Engineer: What is the target, and where does the binder sit?

Analyst: It is a DUF3253 domain-containing protein from Dothideomycetes, and the site is a largely acidic patch of helix and loop. All structures and binding outcomes here are computed, not measured.

Engineer: The target sequence is: MSTSPTNTASILKPHITSFLHRRDPPKTFCPSEVARALSPAHLHSLGCQEWRDAMPLIREVIWEMRADGACEVTQKGEALGEEVGVGDVKGPIRVRRAAG

The starting 92-residue minibinder is: NGMTEEEEREAREIVRALARLEIEFAARIARVAARPPSERRNRELDALLDALRRELRKIADRVKDNPPLREVKNRGARIVYNSLYREVKSAQ

Computed backbone of the complex, before any changes:
Amino acid sequence: MSTSPTNTASILKPHITSFLHRRDPPKTFCPSEVARALSPAHLHSLGCQEWRDAMPLIREVIWEMRADGACEVTQKGEALGEEVGVGDVKGPIRVRRAAG
Amino acid sequence: NGMTEEEEREAREIVRALARLEIEFAARIARVAARPPSERRNRELDALLDALRRELRKIADRVKDNPPLREVKNRGARIVYNSLYREVKSAQ
């Protein structure tokens, strides 16, 4: 089942924002924490059978929020350069509030 | 600061390169954004952001092996990209 990009963001941004709010710097979270917090109803609305299916959608919304300045994405403790798109990154990432 | 005089010179060159990209892409975005709203216009605006990211990658490649210069590039590129991203989205 497919869902619109607007519906995807409307479901995922509040969850991501909640994690950003709860994790005071230098604390971070990973995309899988967001995915595991989704209710069965939200998973269904996203076209997902289980939380792992939401991972690509969550990464896309994180990059949208990063581009808007709402968060940063790090690997091994270092913020990714802005030239790194969601499709360029390999390996685990962490997300944190944007530096002020 | 921790940079050598040579690294400081290179840092200034990076900042100038980022400033030139900002000026160029701001003008290109403004030109496209001035057209009447349409899906084609919105796709062109998105393509400009993609092109900007490609240009930022060229600068990133120049400094990837020099941590102080990489940090200068990271800070500048983020400011440039965030600002122009917001301009594109506000136009759409």

How do they meet?

Analyst: The binder's second helix sets R53, R57 and A60 against target E83, with R57 also pairing with target D88. On its third helix, R70 and K73 pair with target E78 and E83 respectively, while Y81 and Y85 rest on target A67.

Engineer: Does L56K with R70A hold the target more firmly than the starting design?

Analyst: No, about as firmly in the prediction, so the start remains the running best. The salt bridge to target E78 and a light touch on E83 disappear, but the binder docks differently, which may compensate.

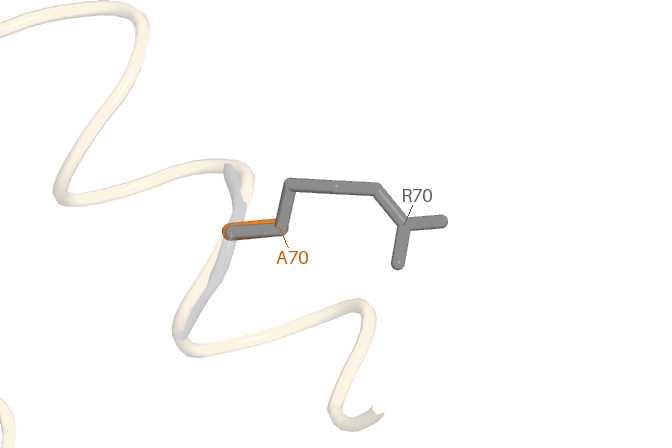
R70A, with the old binder laid onto the new pose; close-ups show old side chains gray, new ones orange and any target residues blue. In every panel, a dashed line is a polar contact in that particular model; only those that persist from model to model count as bonds in the text.

Engineer: Does R78A make the binder stickier?

Analyst: No, it is predicted to be far less sticky. Arginine hydrogen-bonds to the target's C71 backbone and lies against E72. Alanine probably cannot reach either, and no reliable placement emerges.

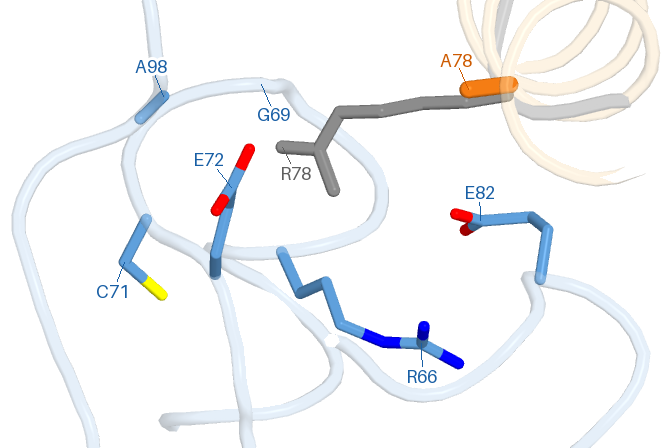
R78A, overlaid on the earlier pose near target C71 and E72.

Engineer: My colleague thinks Y81F binds more poorly. Does it?

Analyst: No, predicted binding is stronger, making this the running best. Both rings rest on target A67 and E82, so the contacts don't explain it. Perhaps the hydroxyl is costly to bury.

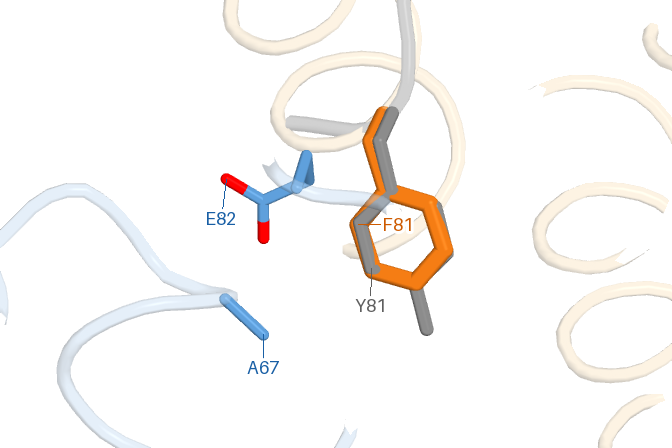
Y81F beside target A67 and E82.

Engineer: Assess whether L56W with Y85F damages binding.

Analyst: It does; predicted binding suffers greatly. Binder L56 grazes target E83, and Y85 covers target A67 and D68, but the variant has no dependable pose. Either added bulk or the missing hydroxyl could be responsible.

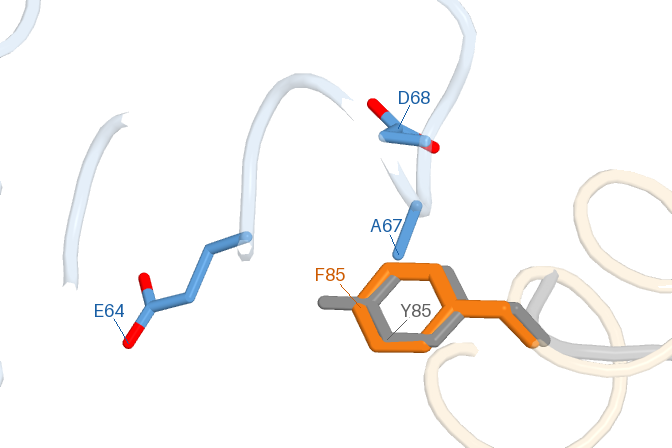
Y85F, overlaid on the earlier pose near target A67 and D68.

Engineer: With E8R, N74T and N82R, is binding tightened or loosened?

Analyst: Greatly loosened, the model suggests. Binder E8 has no steady partner, N74 skims target A79 and G81, and N82 skims target R66 through G69 and E82. The variant cannot be placed confidently, and no single mutation can be blamed.

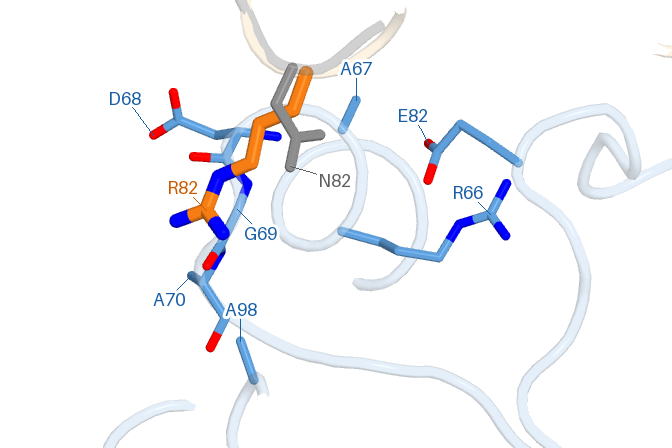
N82R, overlaid on the earlier pose near target R66 and E82.

Engineer: Do R53Q, A77N, F81N and R86L give a firmer hold?

Analyst: No, a far weaker predicted hold, with no settled pose. They remove the ring lying on target A67 and E82, plus arginines bonding to target E82 and D68, and alter a slight contact with E82. These losses may add up.

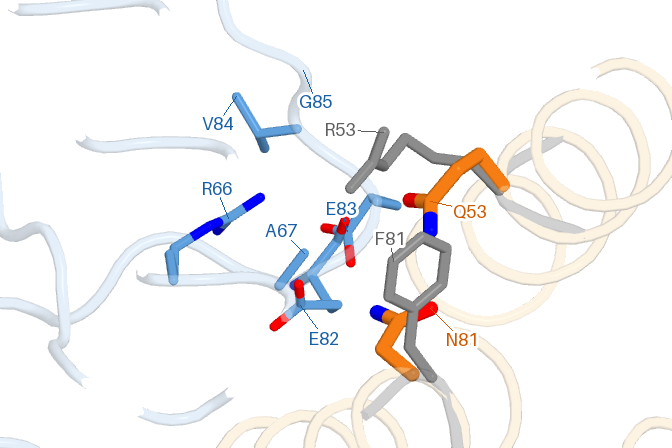
R53Q and F81N, overlaid on the earlier pose near target A67, E82 and E83.

Engineer: Do N82R and Y85R make it stickier?

Analyst: Yes, stickier by prediction, and both carry forward. Where asparagine only brushes the surface, R82 forms a salt bridge with target E82, leans on A67 and hydrogen-bonds to the R66 backbone, despite that residue's like charge. Binder R85 still touches target A67 and adds a salt bridge to D68.

Elsewhere, binder L56 and K73 settle against target E83, while F81 leaves target A67 and R86 releases target D68. Long, positive side chains plausibly suit these acids. N82R also appears in an earlier losing variant, so its accompanying mutations evidently matter.

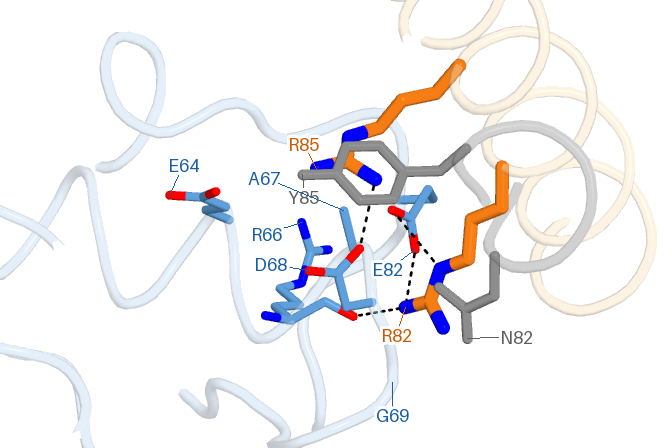
N82R and Y85R among target R66, A67, D68 and E82.

Engineer: Is R53F with F81Y a poorer binder than the running best, as my colleague suspects?

Analyst: Yes, poorer as modelled. Binder R53 bonds to the target's E82 backbone and touches E83 and G85, while F81 rests on target E82. The variant sits differently, with neither replacement in lasting contact.

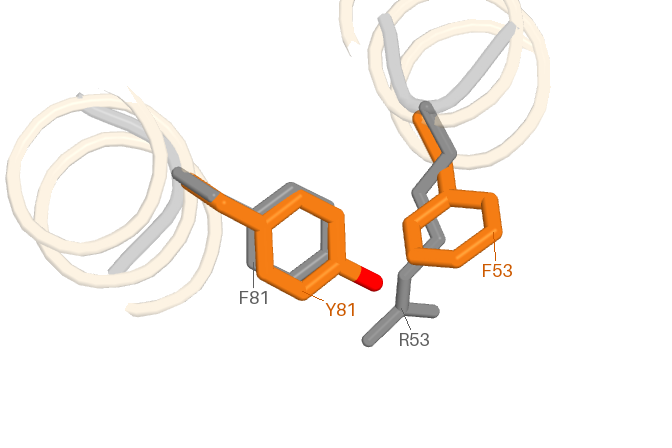
R53F and F81Y, with the old binder laid onto the new pose.

Engineer: Do R53M, R57E, R78K and R85Y damage binding?

Analyst: They do; predicted binding suffers. The pose shifts, none of the new residues engages steadily, and the salt bridges to target D88 and D68 vanish. Glutamate at binder position 57 may be repelled by target D88, though it isn't tested alone.

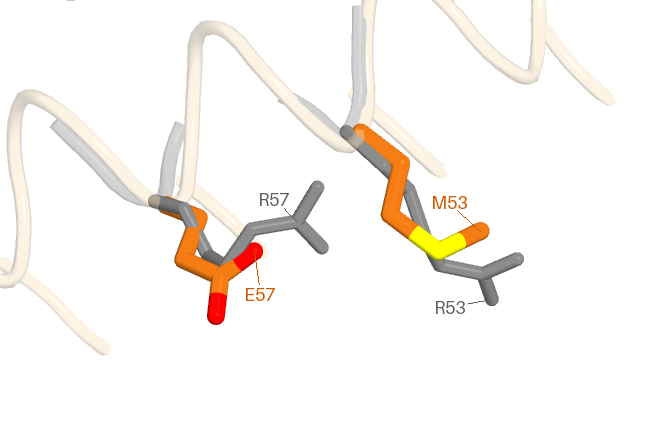
R53M and R57E, with the old binder laid onto the new pose.

Engineer: Does R70Y tighten or loosen binding?

Analyst: It loosens it sharply in the prediction. Arginine just grazes target E78, and tyrosine instead grazes G81 and E83. Binder L56 and K73 lose their packing against target E83, so the ring may unsettle its neighbours.

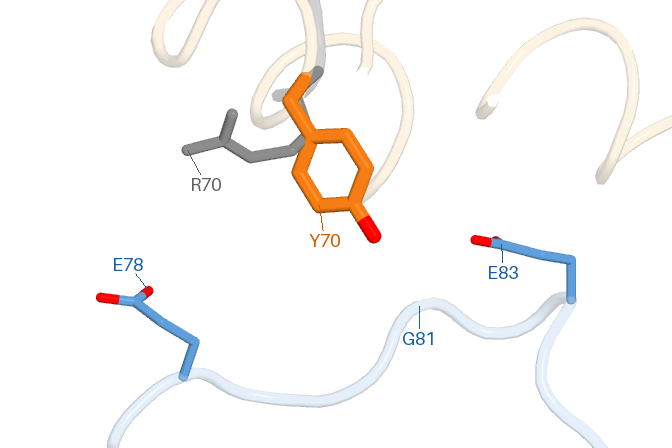
R70Y near target E78, G81 and E83.

Engineer: Is the target held more firmly with P68K, K73Y, R78A and R85Y?

Analyst: No, far less firmly, by prediction, and the placement is uncertain. Binder P68 and R78 have little or no contact here, but K73 and R85 pair with target E83 and D68. Losing those charges is a plausible cause.

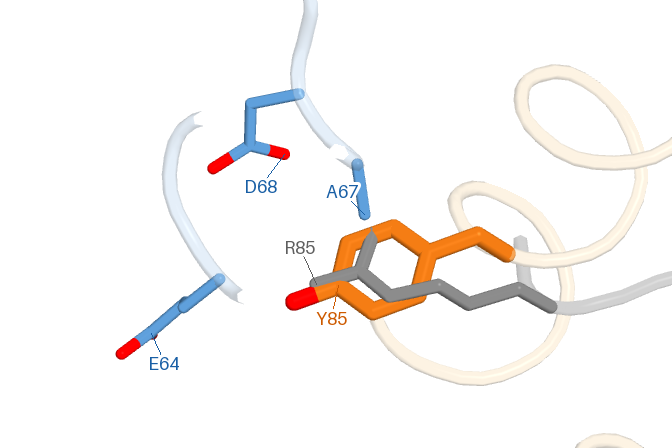
R85Y near target E64, A67 and D68.

Engineer: Do A19G, A26G, D61K and P68K make it stickier?

Analyst: Yes, predicted stickier, and this becomes the running best. None of these positions steadily touches the target before or after, yet binder R53 gains a salt bridge to target E82, and R57 packs against target D88. A more positive binder may suit the acidic site, but the contribution of each mutation is unknown.

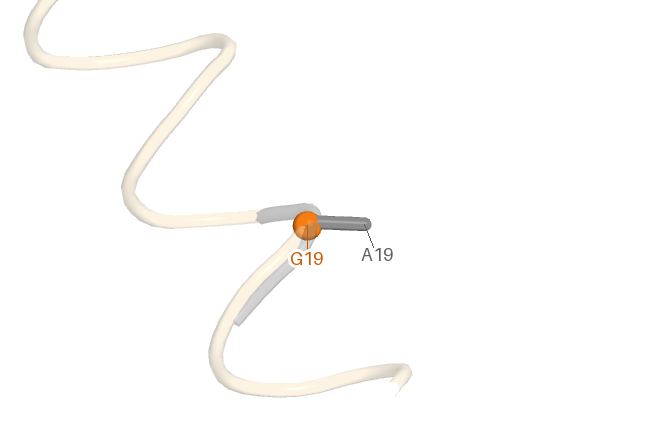
A19G, with no target residue close enough to draw.

Engineer: My colleague expects poorer binding from G19A, D65K and K73Y. Is that so?

Analyst: Yes, far poorer in the model. Binder positions 19 and 65 stay out of contact. Tyrosine still lies against target E83 but trades a salt bridge for a hydrogen bond, and both contacts just gained disappear. That suggests target E83 prefers a charged partner.

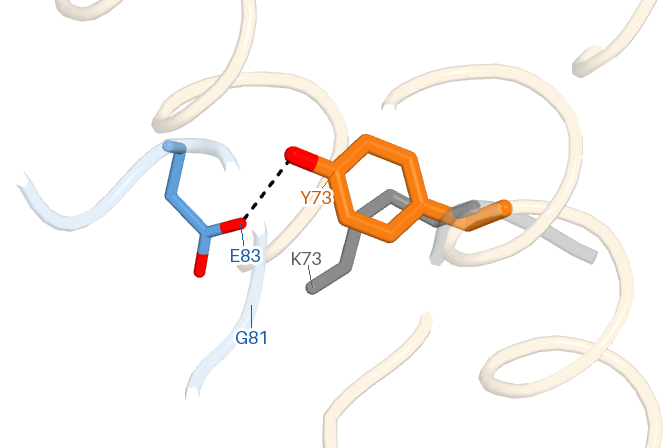
K73Y beside target G81 and E83.

Engineer: Assess whether R43A, R85F, E87T and S90A harm binding.

Analyst: They do; computed binding drops steeply. Of these, only R85 contacts the target, here pairing with both E64 and D68. Phenylalanine touches target E64 and A67 but cannot form salt bridges, the likeliest cost. Binder R57 and K73 also lose some packing.

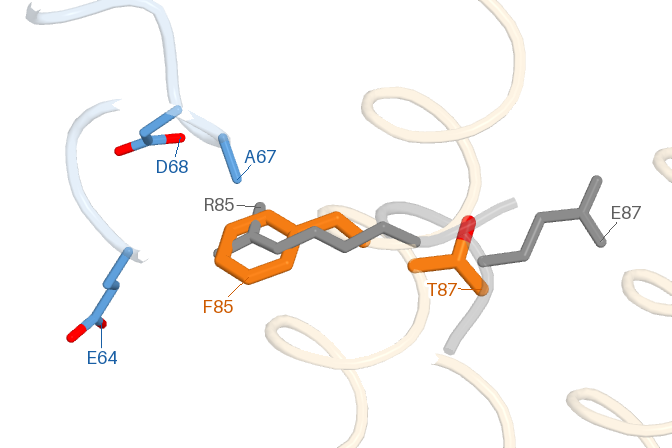
R85F and E87T with target E64, A67 and D68.

Engineer: With V15L, R20P and E87T, is binding tighter or looser?

Analyst: Tighter, going by the prediction, and all three are kept. None has a steady target partner before or after, so contacts don't explain the gain. Proline usually disrupts helices, which makes R20P a poor basis for a general rule.

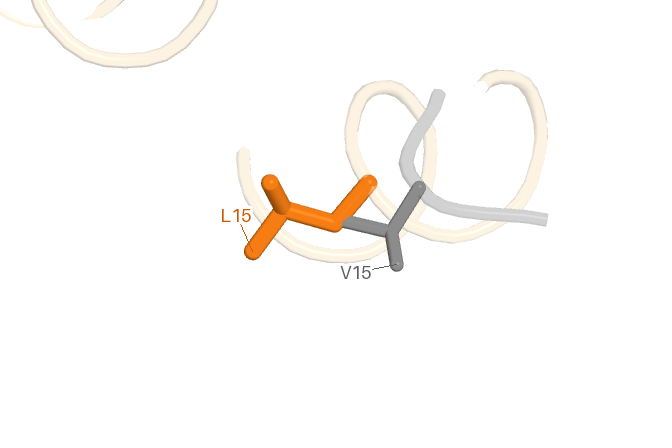
V15L, with no target residue close enough to draw.

Engineer: Does R57Y give a firmer hold?

Analyst: No, the expected hold is far weaker. Tyrosine still touches target E83 but loses arginine's hydrogen bond to that backbone, along with the packing and salt bridge at target D88. As a lone mutation, it argues that arginine's reach and charge matter here.

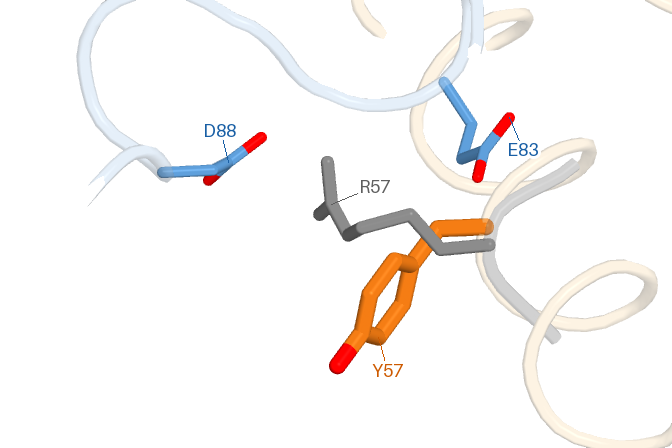
R57Y beside target E83 and D88.

Engineer: Is the binder stickier with L56Y, R70L, N74V and R85Y?

Analyst: No, much less sticky as modelled, with no trustworthy pose. The mutations replace leucine against target E83, two light contacts with the target loop and the arginine paired with target D68. Their effects cannot be separated.

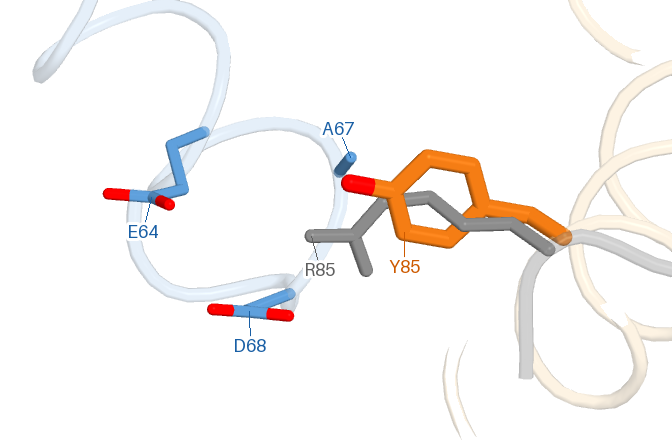
R85Y, overlaid on the earlier pose near target A67 and D68.

Engineer: Does R70F with F81I bind more poorly, as my colleague believes?

Analyst: Yes, predicted binding is much poorer, and no clear docking emerges. Binder R70 brushes target E78, and F81 rests on target E82. Since R70Y alone is costly, another ring there may be enough to explain this.

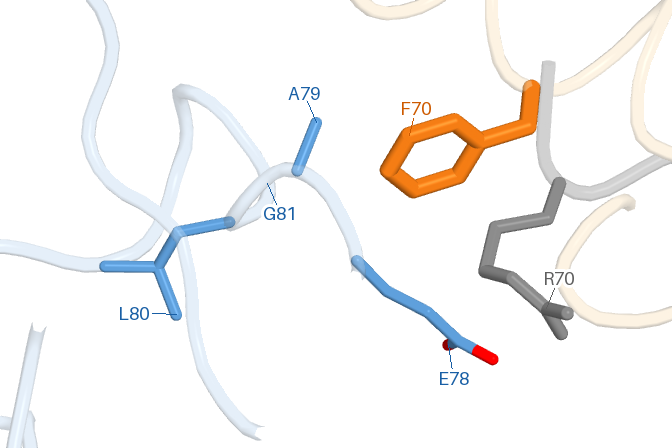
R70F near target E78, A79, L80 and G81.

Engineer: Do E39P and R82S tighten or loosen binding?

Analyst: They loosen it greatly in the prediction, leaving the pose unresolved. Serine is probably too short to replace arginine's bonds to target R66 and E82. Binder E39 has no steady contact, but proline could disturb its helix.

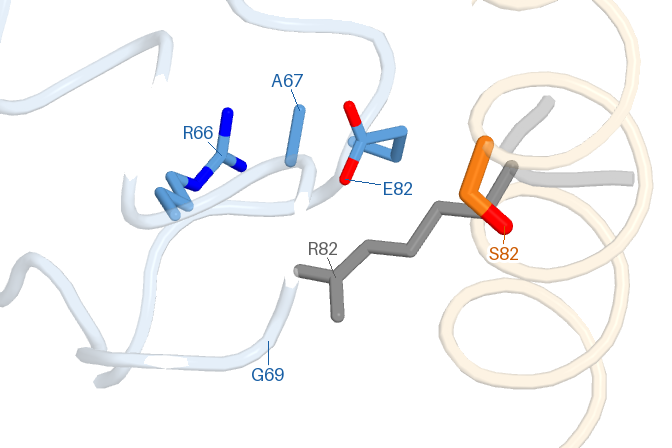
R82S near target R66, A67, G69 and E82.

Engineer: Which design is best overall?

Analyst: The one carrying V15L, A19G, R20P, A26G, D61K, P68K, Y81F, N82R, Y85R and E87T. It is predicted to bind far better than the start, with a confidently modelled interface. Its sequence is: NGMTEEEEREAREILRALGPLEIEFGARIARVAARPPSERRNRELDALLDALRRELRKIAKRVKDNPKLREVKNRGARIVFRSLRRTVKSAQ

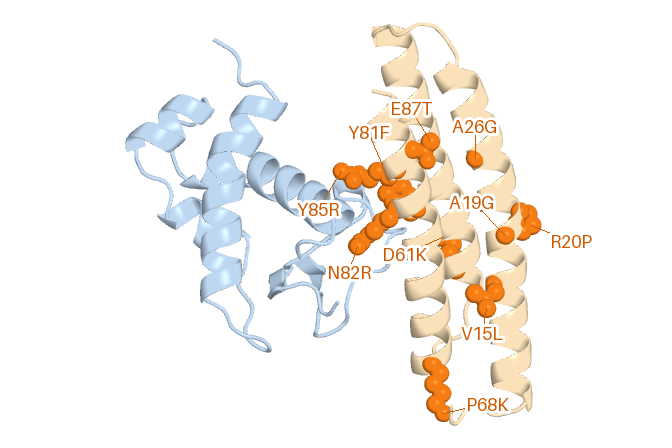
The final complex, with the target pale blue, the binder pale orange and side chains that differ from the start as orange spheres.

Engineer: What does this target want from a binder?

Analyst: The predictions favor long, positive side chains that meet its acids and exposed backbone. Binder R57 pairs with target D88, K73 with target E83, R82 with target E82 and R85 with target D68, while binder R53, R57 and R82 also hydrogen-bond to target backbone. Nonpolar packing completes the interface, with binder L56 and A60 against target E83, and phenylalanine rather than tyrosine at position 81 against target E82.

They disfavor aromatic rings in place of the binder's positive residues, most clearly at 57 and 70 and, from combined mutations, at 53, 73 and 85. They also suggest keeping long side chains at binder positions 78 and 82, and avoiding an acid opposite target D88.